The target is an SRPBCC family protein from Lactiplantibacillus.

Target sequence: MTTALFTNQVLTQATPATVRALLADPLNLPAWATAITTVKPTATGYVLQRSGSVFDQPEQLQVTVGADQVVYHSEGGQLGYEIVFTMTPLAERTAVQEEVSLTTTPPSWLPLPLVKPVMQRDFQRKLGQLATLAEEQPNDD

Starting binder: MSLEEVKRKLREVLRNINPEVISASSAINLTIAAGKLRRILGSPEAAARVYDEVAREVLSPEELERLKRRLREEYPALFRYLFGNQ

The two are predicted to dock like this:
């Protein structure tokens, strides 16, 4: 069961394949989502560490890679969430959409409507950093 | 979790906060601390007072003013949850 939180979008000059390749490998996360300080592979996915993770909120990430989508499933933190990244070619650029949904019921003591705007702006900033990082990759067009 | 333990964890969150760029992780942790203080103290006003006292211990006056201004301007409802009606 999922509950949609928000959608963000960015344009990049990078190809859809370049963006997909960066997203498909979470070892790239610290380069564009810099609050993530370590990414460690596990048998079934990855374990993420974030700076300021004081209330013991380790994150487990699983990645599903499709032709024009990459899906992140995150569990173990205070919130379970899913991000669907969609890469759409637009003439000379790529539109990268991220659709963020909750996959768990948030704790009753966490007033989600108050945190959601901060989450959305933070995710938009990271999406912009992903777009920039993708443009810095070798061009395989 | 005791009052002193929540305050200790809040100090740690605040030591690592970037008042110019509030991450999702920081916002969640700040809110967890405030929520726990509200439960322990039984009053949003008392929780906000303790929250502000801890922030003054950890952040310089300039850093705290930047954080409060950023929250007040961009996230006013969250600001009120954390610091009360200042």
């Amino acid at each position: 069961m999922t509950t949609a939180l928000f959608t963000n979008q960015v344009l990049t000059q990078a190809t859809p394949a370049t963006v997909r390749a960066l997203l498909a490998d979470p070892l790239n996360l610290p380069a564009w989502a810099t609050a993530i300080t370590t990414v460690k592979p596990t048998a079934t996915g990855y374990v993420l560490q974030r700076s300021g993770s004081v209330f013991d909120q380790p994150e487990q990430l699983q990645v599903t890679v499709g032709a024009d989508q990459v899906v992140y499933h995150s569990e173990g933190g205070q919130l379970g969430y899913e991000i669907v990244f969609t890469m759409t070619p637009l003439a000379e650029r790529t539109a990268v959409q991220e659709e963020v949904s909750l996959t768990t019921t948030p704790p009753s003591w966490l007033p989600l409507p108050l945190v959601k705007p901060v989450m959305q702006r933070d995710f938009q900033r990271k999406l912009g950093q992903l777009a920039t990082l993708a443009e810095e990759q070798p061009n395989d067009d | 979790m005791s009052l002193e333990e929540v305050k200790r964890k809040l100090r740690e969150v605040l030591r690592n906060i970037n008042p110019e760029v509030i991450s999702a992780s920081s916002a969640i942790n700040l809110t967890i601390a405030a929520g726990k203080l509200r439960r322990i103290l039984g009053s949003p006003e008392a929780a906000a007072r303790v929250y502000d006292e801890v922030a003054r211990e950890v952040l310089s006056p300039e850093e705290l003013e930047r954080l409060k201004r950023r929250l007040r301007e961009e996230y006013p409802a969250l600001f009120r949850y954390l610091f009360g009606n200042q």

Every structure and outcome here is a computer prediction, and none comes from an experiment.

Round 1 changes the starting binder. Following N29D, A33Y, E74Q and L78K, predicted binding is sharply reduced. The binder adopts a different pose: positions 29 and 33 leave target Phe55, position 74 loses its salt bridge to target Arg121, and Lys78 pairs with target Asp140 where leucine met Leu114. No single change can be blamed, and the start remains the running best.

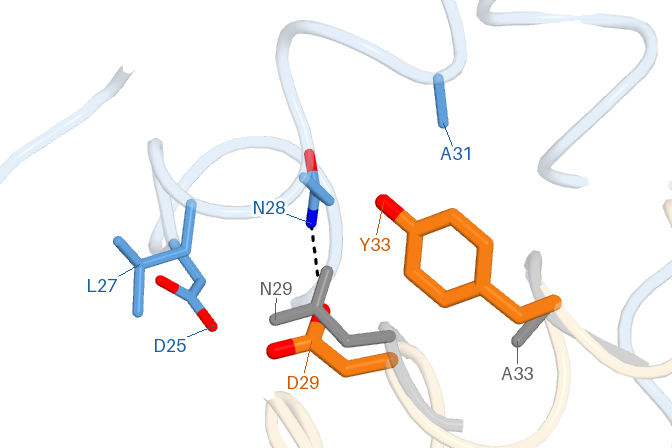
N29D and A33Y near target Asp25, Leu27, Asn28 and Ala31, with the old binder overlaid on the new pose (old side chains gray, new ones orange, target blue). Each close-up shows one of several predicted models, with close polar atoms joined by dashes; the text counts only contacts that most of the models share.

If you make A24N and Y75W in round 2, predicted binding goes down. Binder Ala24, on helix 2, fits against target Met119 and hydrogen-bonds to Asp122 through its backbone. Asparagine bonds to Asp122 but loses Met119, while Trp75 trades target Pro117 for Arg121. Either larger residue may fit poorly, and neither is kept.

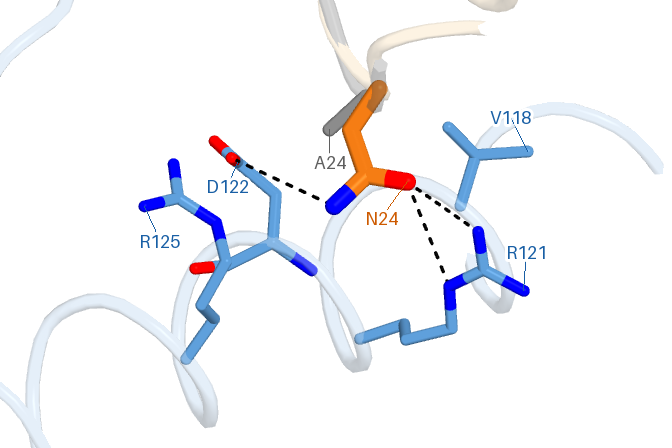
A24N near target Val118, Arg121, Asp122 and Arg125, with the old binder overlaid on the new pose.

Here is the call for S23D, A27Y, K36P and Y75F in round 3: predicted binding is flat. Binder Asp23 reaches target Ala35, Tyr27 and Phe75 both keep target Val118, and Pro36 gives up target Phe55. Gains and losses may cancel, and the running best stands.

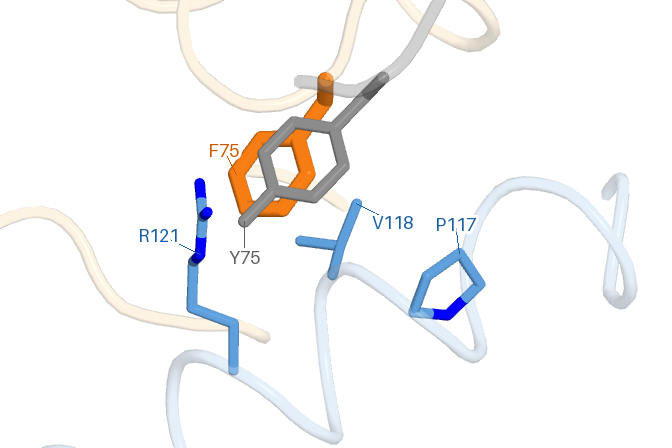
Y75F beside target Pro117, Val118 and Arg121.

In the presence of I28N and L78V, in round 4, modelled binding appears diminished. Binder position 28 moves from target Gln78 to Val118, and the shorter Val78, on helix 5, only grazes target Leu114. Both changes remove hydrophobic surface, a plausible cause of the decline, and both are dropped.

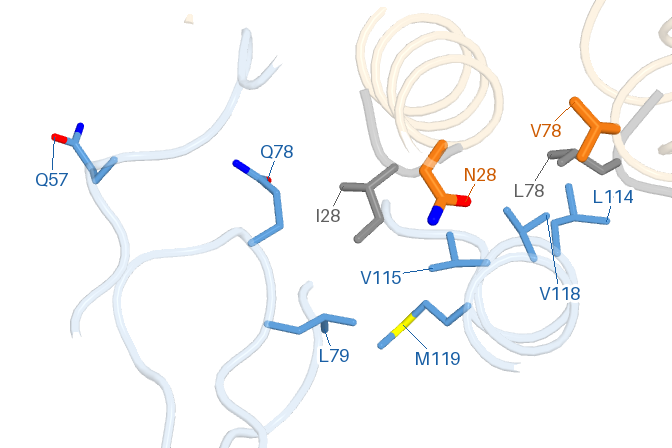
I28N and L78V among target Gln78, Leu79, Leu114, Val115 and Val118.

When you put E12R into the binder in round 5, predicted affinity holds. Either side chain lies against target Val54 from helix 1, which suggests that this contact is indifferent to charge. Glu12 stays.

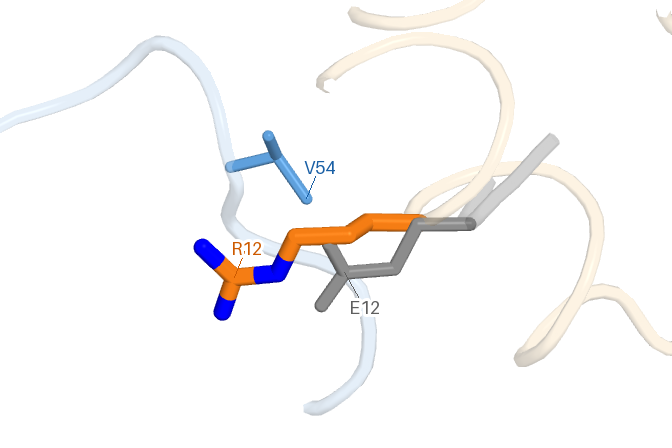
E12R beside target Val54.

In round 6, the modelled grip of the A33I, Y75F variant neither tightens nor loosens. Despite its bulk, binder Ile33 makes less contact with target Phe55 than alanine does. Phe75 keeps target Pro117 and Val118 and adds Arg121, so the tyrosine hydroxyl seems dispensable. Neither change is adopted.

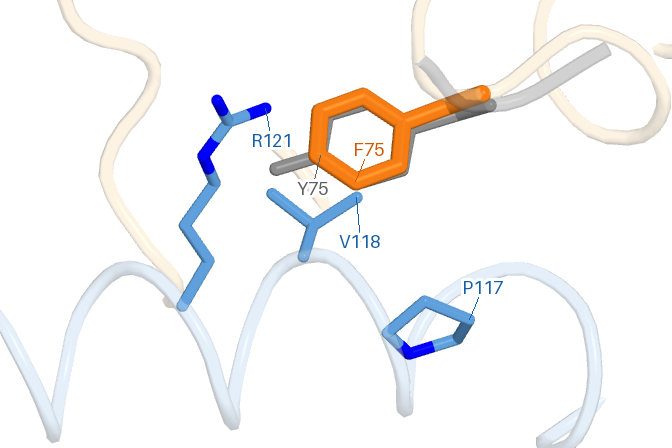
Y75F against target Pro117, Val118 and Arg121.

Following Y81N in round 7, predicted binding is greatly reduced. Binder Tyr81, on helix 5, covers target Pro111 and Leu114, while asparagine reaches only Leu114. Binder Thr31 also loses Pro111. A small polar group probably cannot replace a broad ring on this nonpolar patch, and Tyr81 stays.

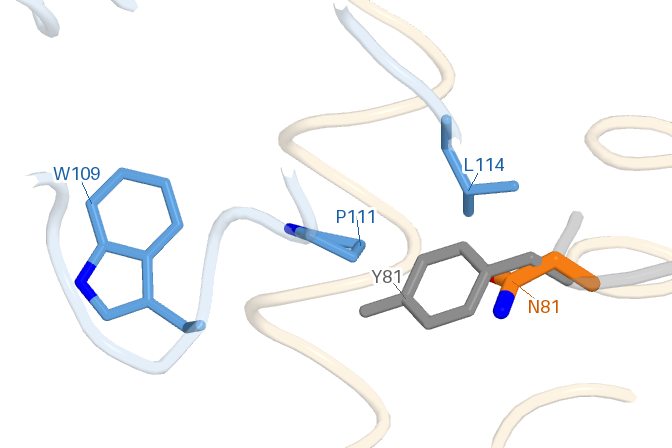
Y81N near target Trp109, Pro111 and Leu114.

If you make K9Q and E12Q in round 8, predicted binding stays put. Binder position 9 loses its hydrogen bond to the backbone of target Val54, but both glutamines still touch that valine, and Gln9 keeps target Phe55. The bond seems to matter little, and the start is still the running best.

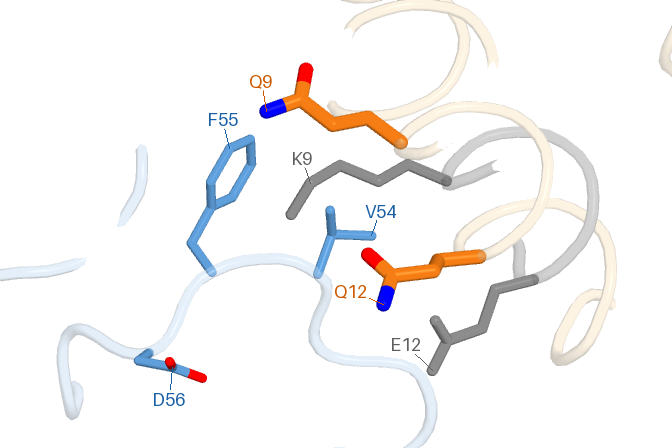
K9Q and E12Q beside target Val54, Phe55 and Asp56.

Here is the call for N29D alone in round 9: predicted binding is up. Binder Asn29, on helix 2, bonds to the backbone of target Gly52, whereas aspartate bonds to the backbone of Val54 and Phe55 and also touches Ser53. A carboxylate is a good acceptor for a loop's backbone NH groups, which may explain the gain. The loss in round 1 therefore involved the accompanying changes. This variant becomes the running best.

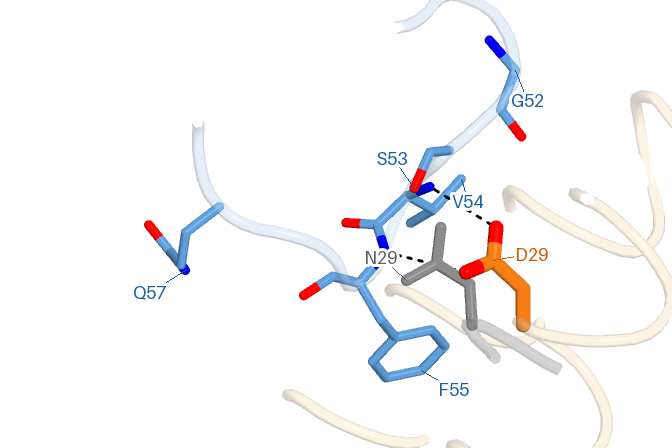
N29D at the target loop of Gly52, Ser53, Val54 and Phe55.

In the presence of T31V and I32R, in round 10, modelled binding appears enhanced. Binder Val31 swaps a hydroxyl for a methyl and adds target Val115 to its contact with Pro111. Arg32 keeps isoleucine's contacts with target Phe55 and Trp109, gives up Gln78 and forms a salt bridge with Asp56. Arginine's long stem and charged tip suit aromatic rings beside an acid, though the credit cannot be divided. Both changes join the running best.

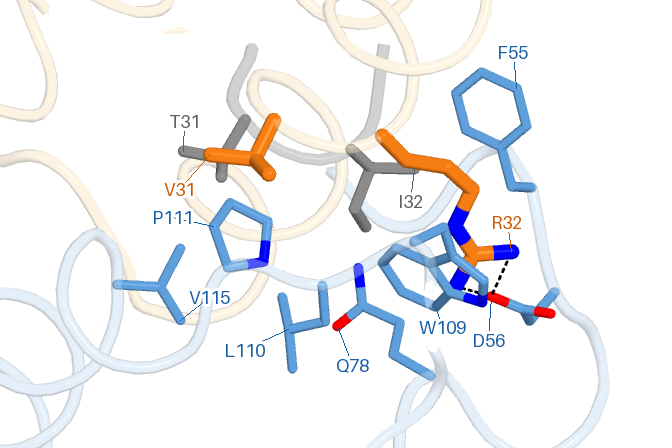
T31V and I32R among target Phe55, Asp56, Trp109, Pro111 and Val115.

When you put M1F, A24S, D29N and R70M into the binder in round 11, predicted affinity holds. Binder Phe1 only brushes target Phe55, Ser24 adds a bond to target Asp122 but loses Phe123, and Asn29 returns to target Gly52. The changes at 29 and 70 also remove like-charge pairings with target Asp56 and Arg121. That relief may offset the losses, or Asp29 may matter less now. None is carried forward.

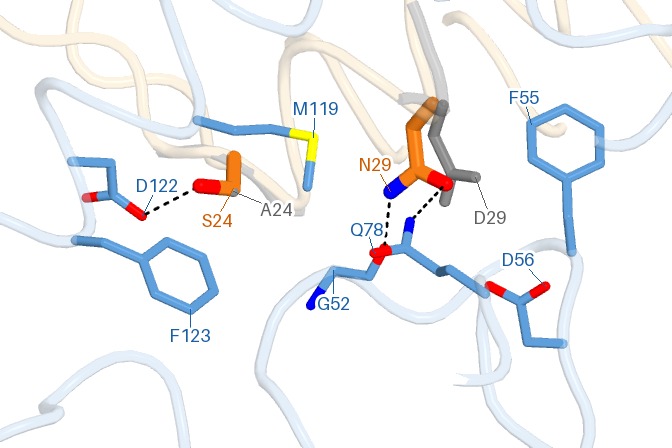
D29N and A24S near target Gly52, Phe55, Gln78, Met119 and Asp122.

In round 12, the modelled grip of the V31P variant loosens markedly. Binder position 31 keeps target Pro111 but loses Val115. Proline also lacks the backbone NH that a helix needs, so strain in helix 2 probably adds to the cost. Val31 stays.

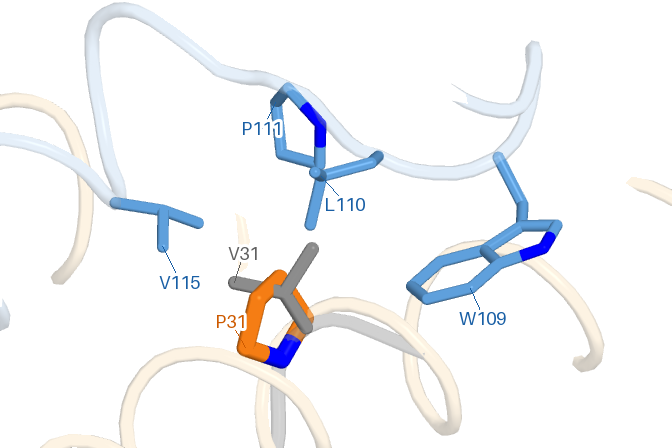
V31P near target Trp109, Leu110, Pro111 and Val115.

Following S23E and Y75F in round 13, predicted binding is unaltered. Binder Ser23, in the loop before helix 2, has little target contact. Glutamate forms salt bridges with target Arg125 and Lys126 but sits near Asp122, so attraction and repulsion may balance. Phe75 again adds target Arg121, and the running best stands.

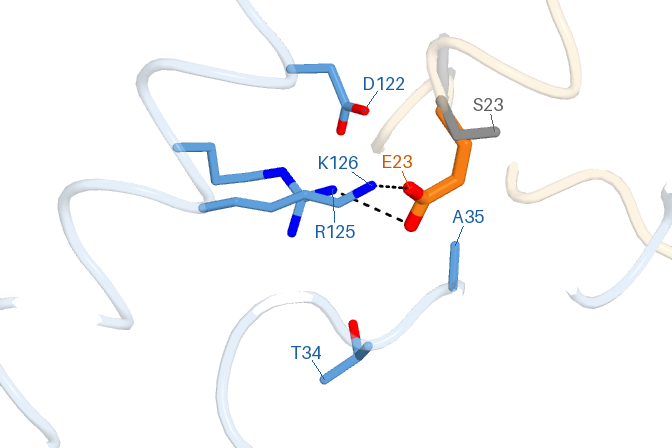
S23E near target Asp122, Arg125 and Lys126.

If you make K36R and A77K in round 14, predicted binding stays put. Binder Arg36 rests on target Phe55 as lysine does, and position 77 remains at the fringe of target Leu114. Neither new charge finds a partner, and neither change is kept.

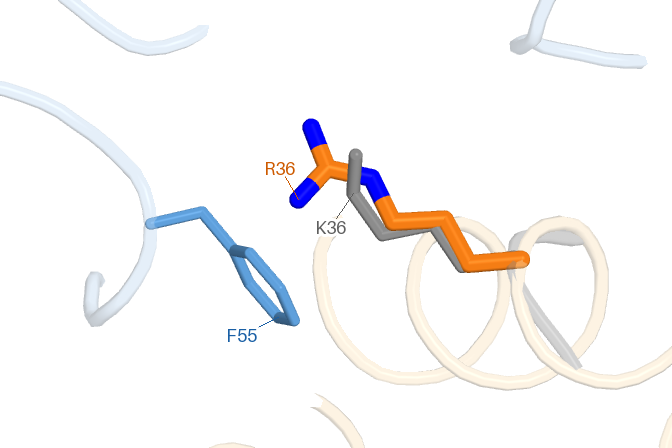
K36R beside target Phe55.

Here is the call for S23V, A24R, Y75F and A77F in round 15: predicted binding is down. Binder Val23 touches target Asp122, Phe75 behaves as before, and Phe77 gains no real contact. Arg24 forms a salt bridge with target Glu59 but presses against Arg50, a like charge. Crowding and repulsion at 24 are plausible causes, though not isolated, and the set is dropped.

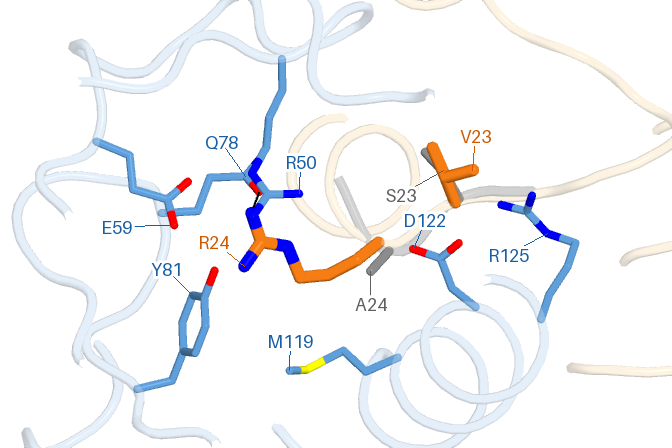
A24R and S23V among target Arg50, Glu59, Gln78, Met119 and Asp122.

In the presence of V21E, S23E, G35A and A77G, in round 16, modelled binding appears enhanced. Binder Glu21 lies along target Arg125 as valine does, now with a complementary charge, and Glu23 pairs with target Lys126. The binder's new Ala35 reaches target Trp109, which glycine does not, and may also steady helix 2. Gly77 stays marginal. S23E brought no gain in round 13, so the other changes probably contribute. All four enter the running best.

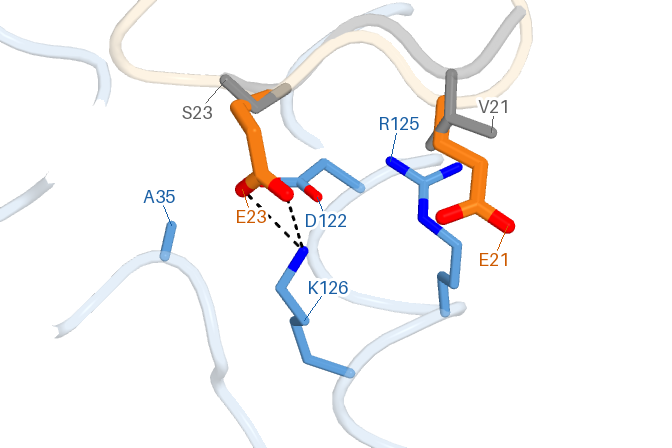
S23E and V21E near target Ala35, Asp122, Arg125 and Lys126.

When you put K9E into the binder in round 17, predicted affinity holds. Glutamate keeps target Phe55 but loses lysine's contact and backbone bond with target Val54. As in round 8, that bond seems expendable. Lys9 stays.

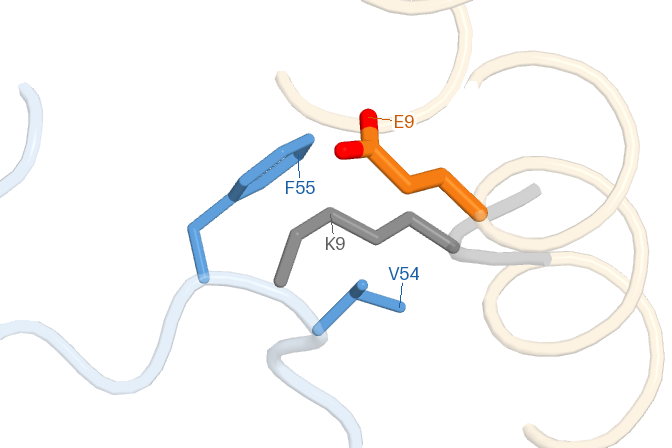
K9E beside target Val54 and Phe55.

The best design overall comes from round 16. It carries V21E, S23E, N29D, T31V, I32R, G35A and A77G, and is predicted to bind far better than the start, with a confidently modelled interface.

Final binder: MSLEEVKRKLREVLRNINPEEIEASSAIDLVRAAAKLRRILGSPEAAARVYDEVAREVLSPEELERLKRRLREEYPGLFRYLFGNQ

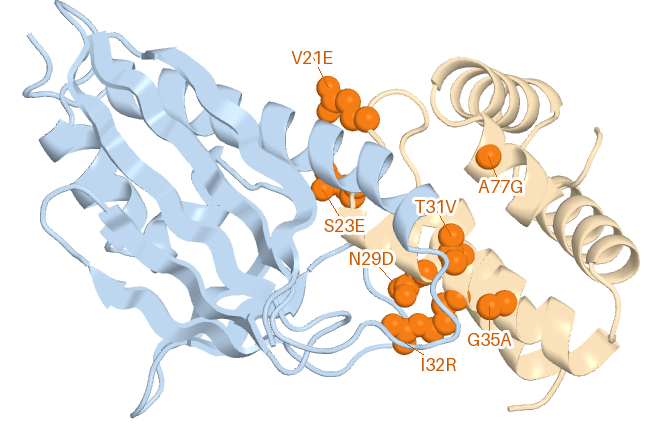
The final complex, with the target pale blue, the binder pale orange and the side chains that differ from the start as orange spheres.

The predictions favor a binder whose helix 2 lies across the target's Val54 to Asp56 loop and the nonpolar surface of Trp109, Pro111 and Val115. Binder position 29 does well with an acceptor for the loop backbone, and aspartate is the only change that improves the prediction by itself. Valine at 31 and arginine at 32 are favored as a pair, supplying nonpolar contact and a salt bridge to target Asp56. Tyrosine at 81, covering target Pro111 and Leu114, is strongly preferred to asparagine.

With less certainty, the predictions favor a small residue at binder position 24, hydrophobic ones at 28 and 78, tyrosine or phenylalanine at 75, and alanine at 35. Glutamates at 21 and 23, facing target Arg125 and Lys126, belong to a favorable combination. Binder positions 9 and 12 tolerate charge reversal, and 36 and 77 also appear permissive. The clearest things to avoid are proline at 31 and a small polar residue at 81. Larger side chains at 24 and less hydrophobic ones at 28 or 78 also call for caution, since they appear only in combinations predicted to bind more weakly.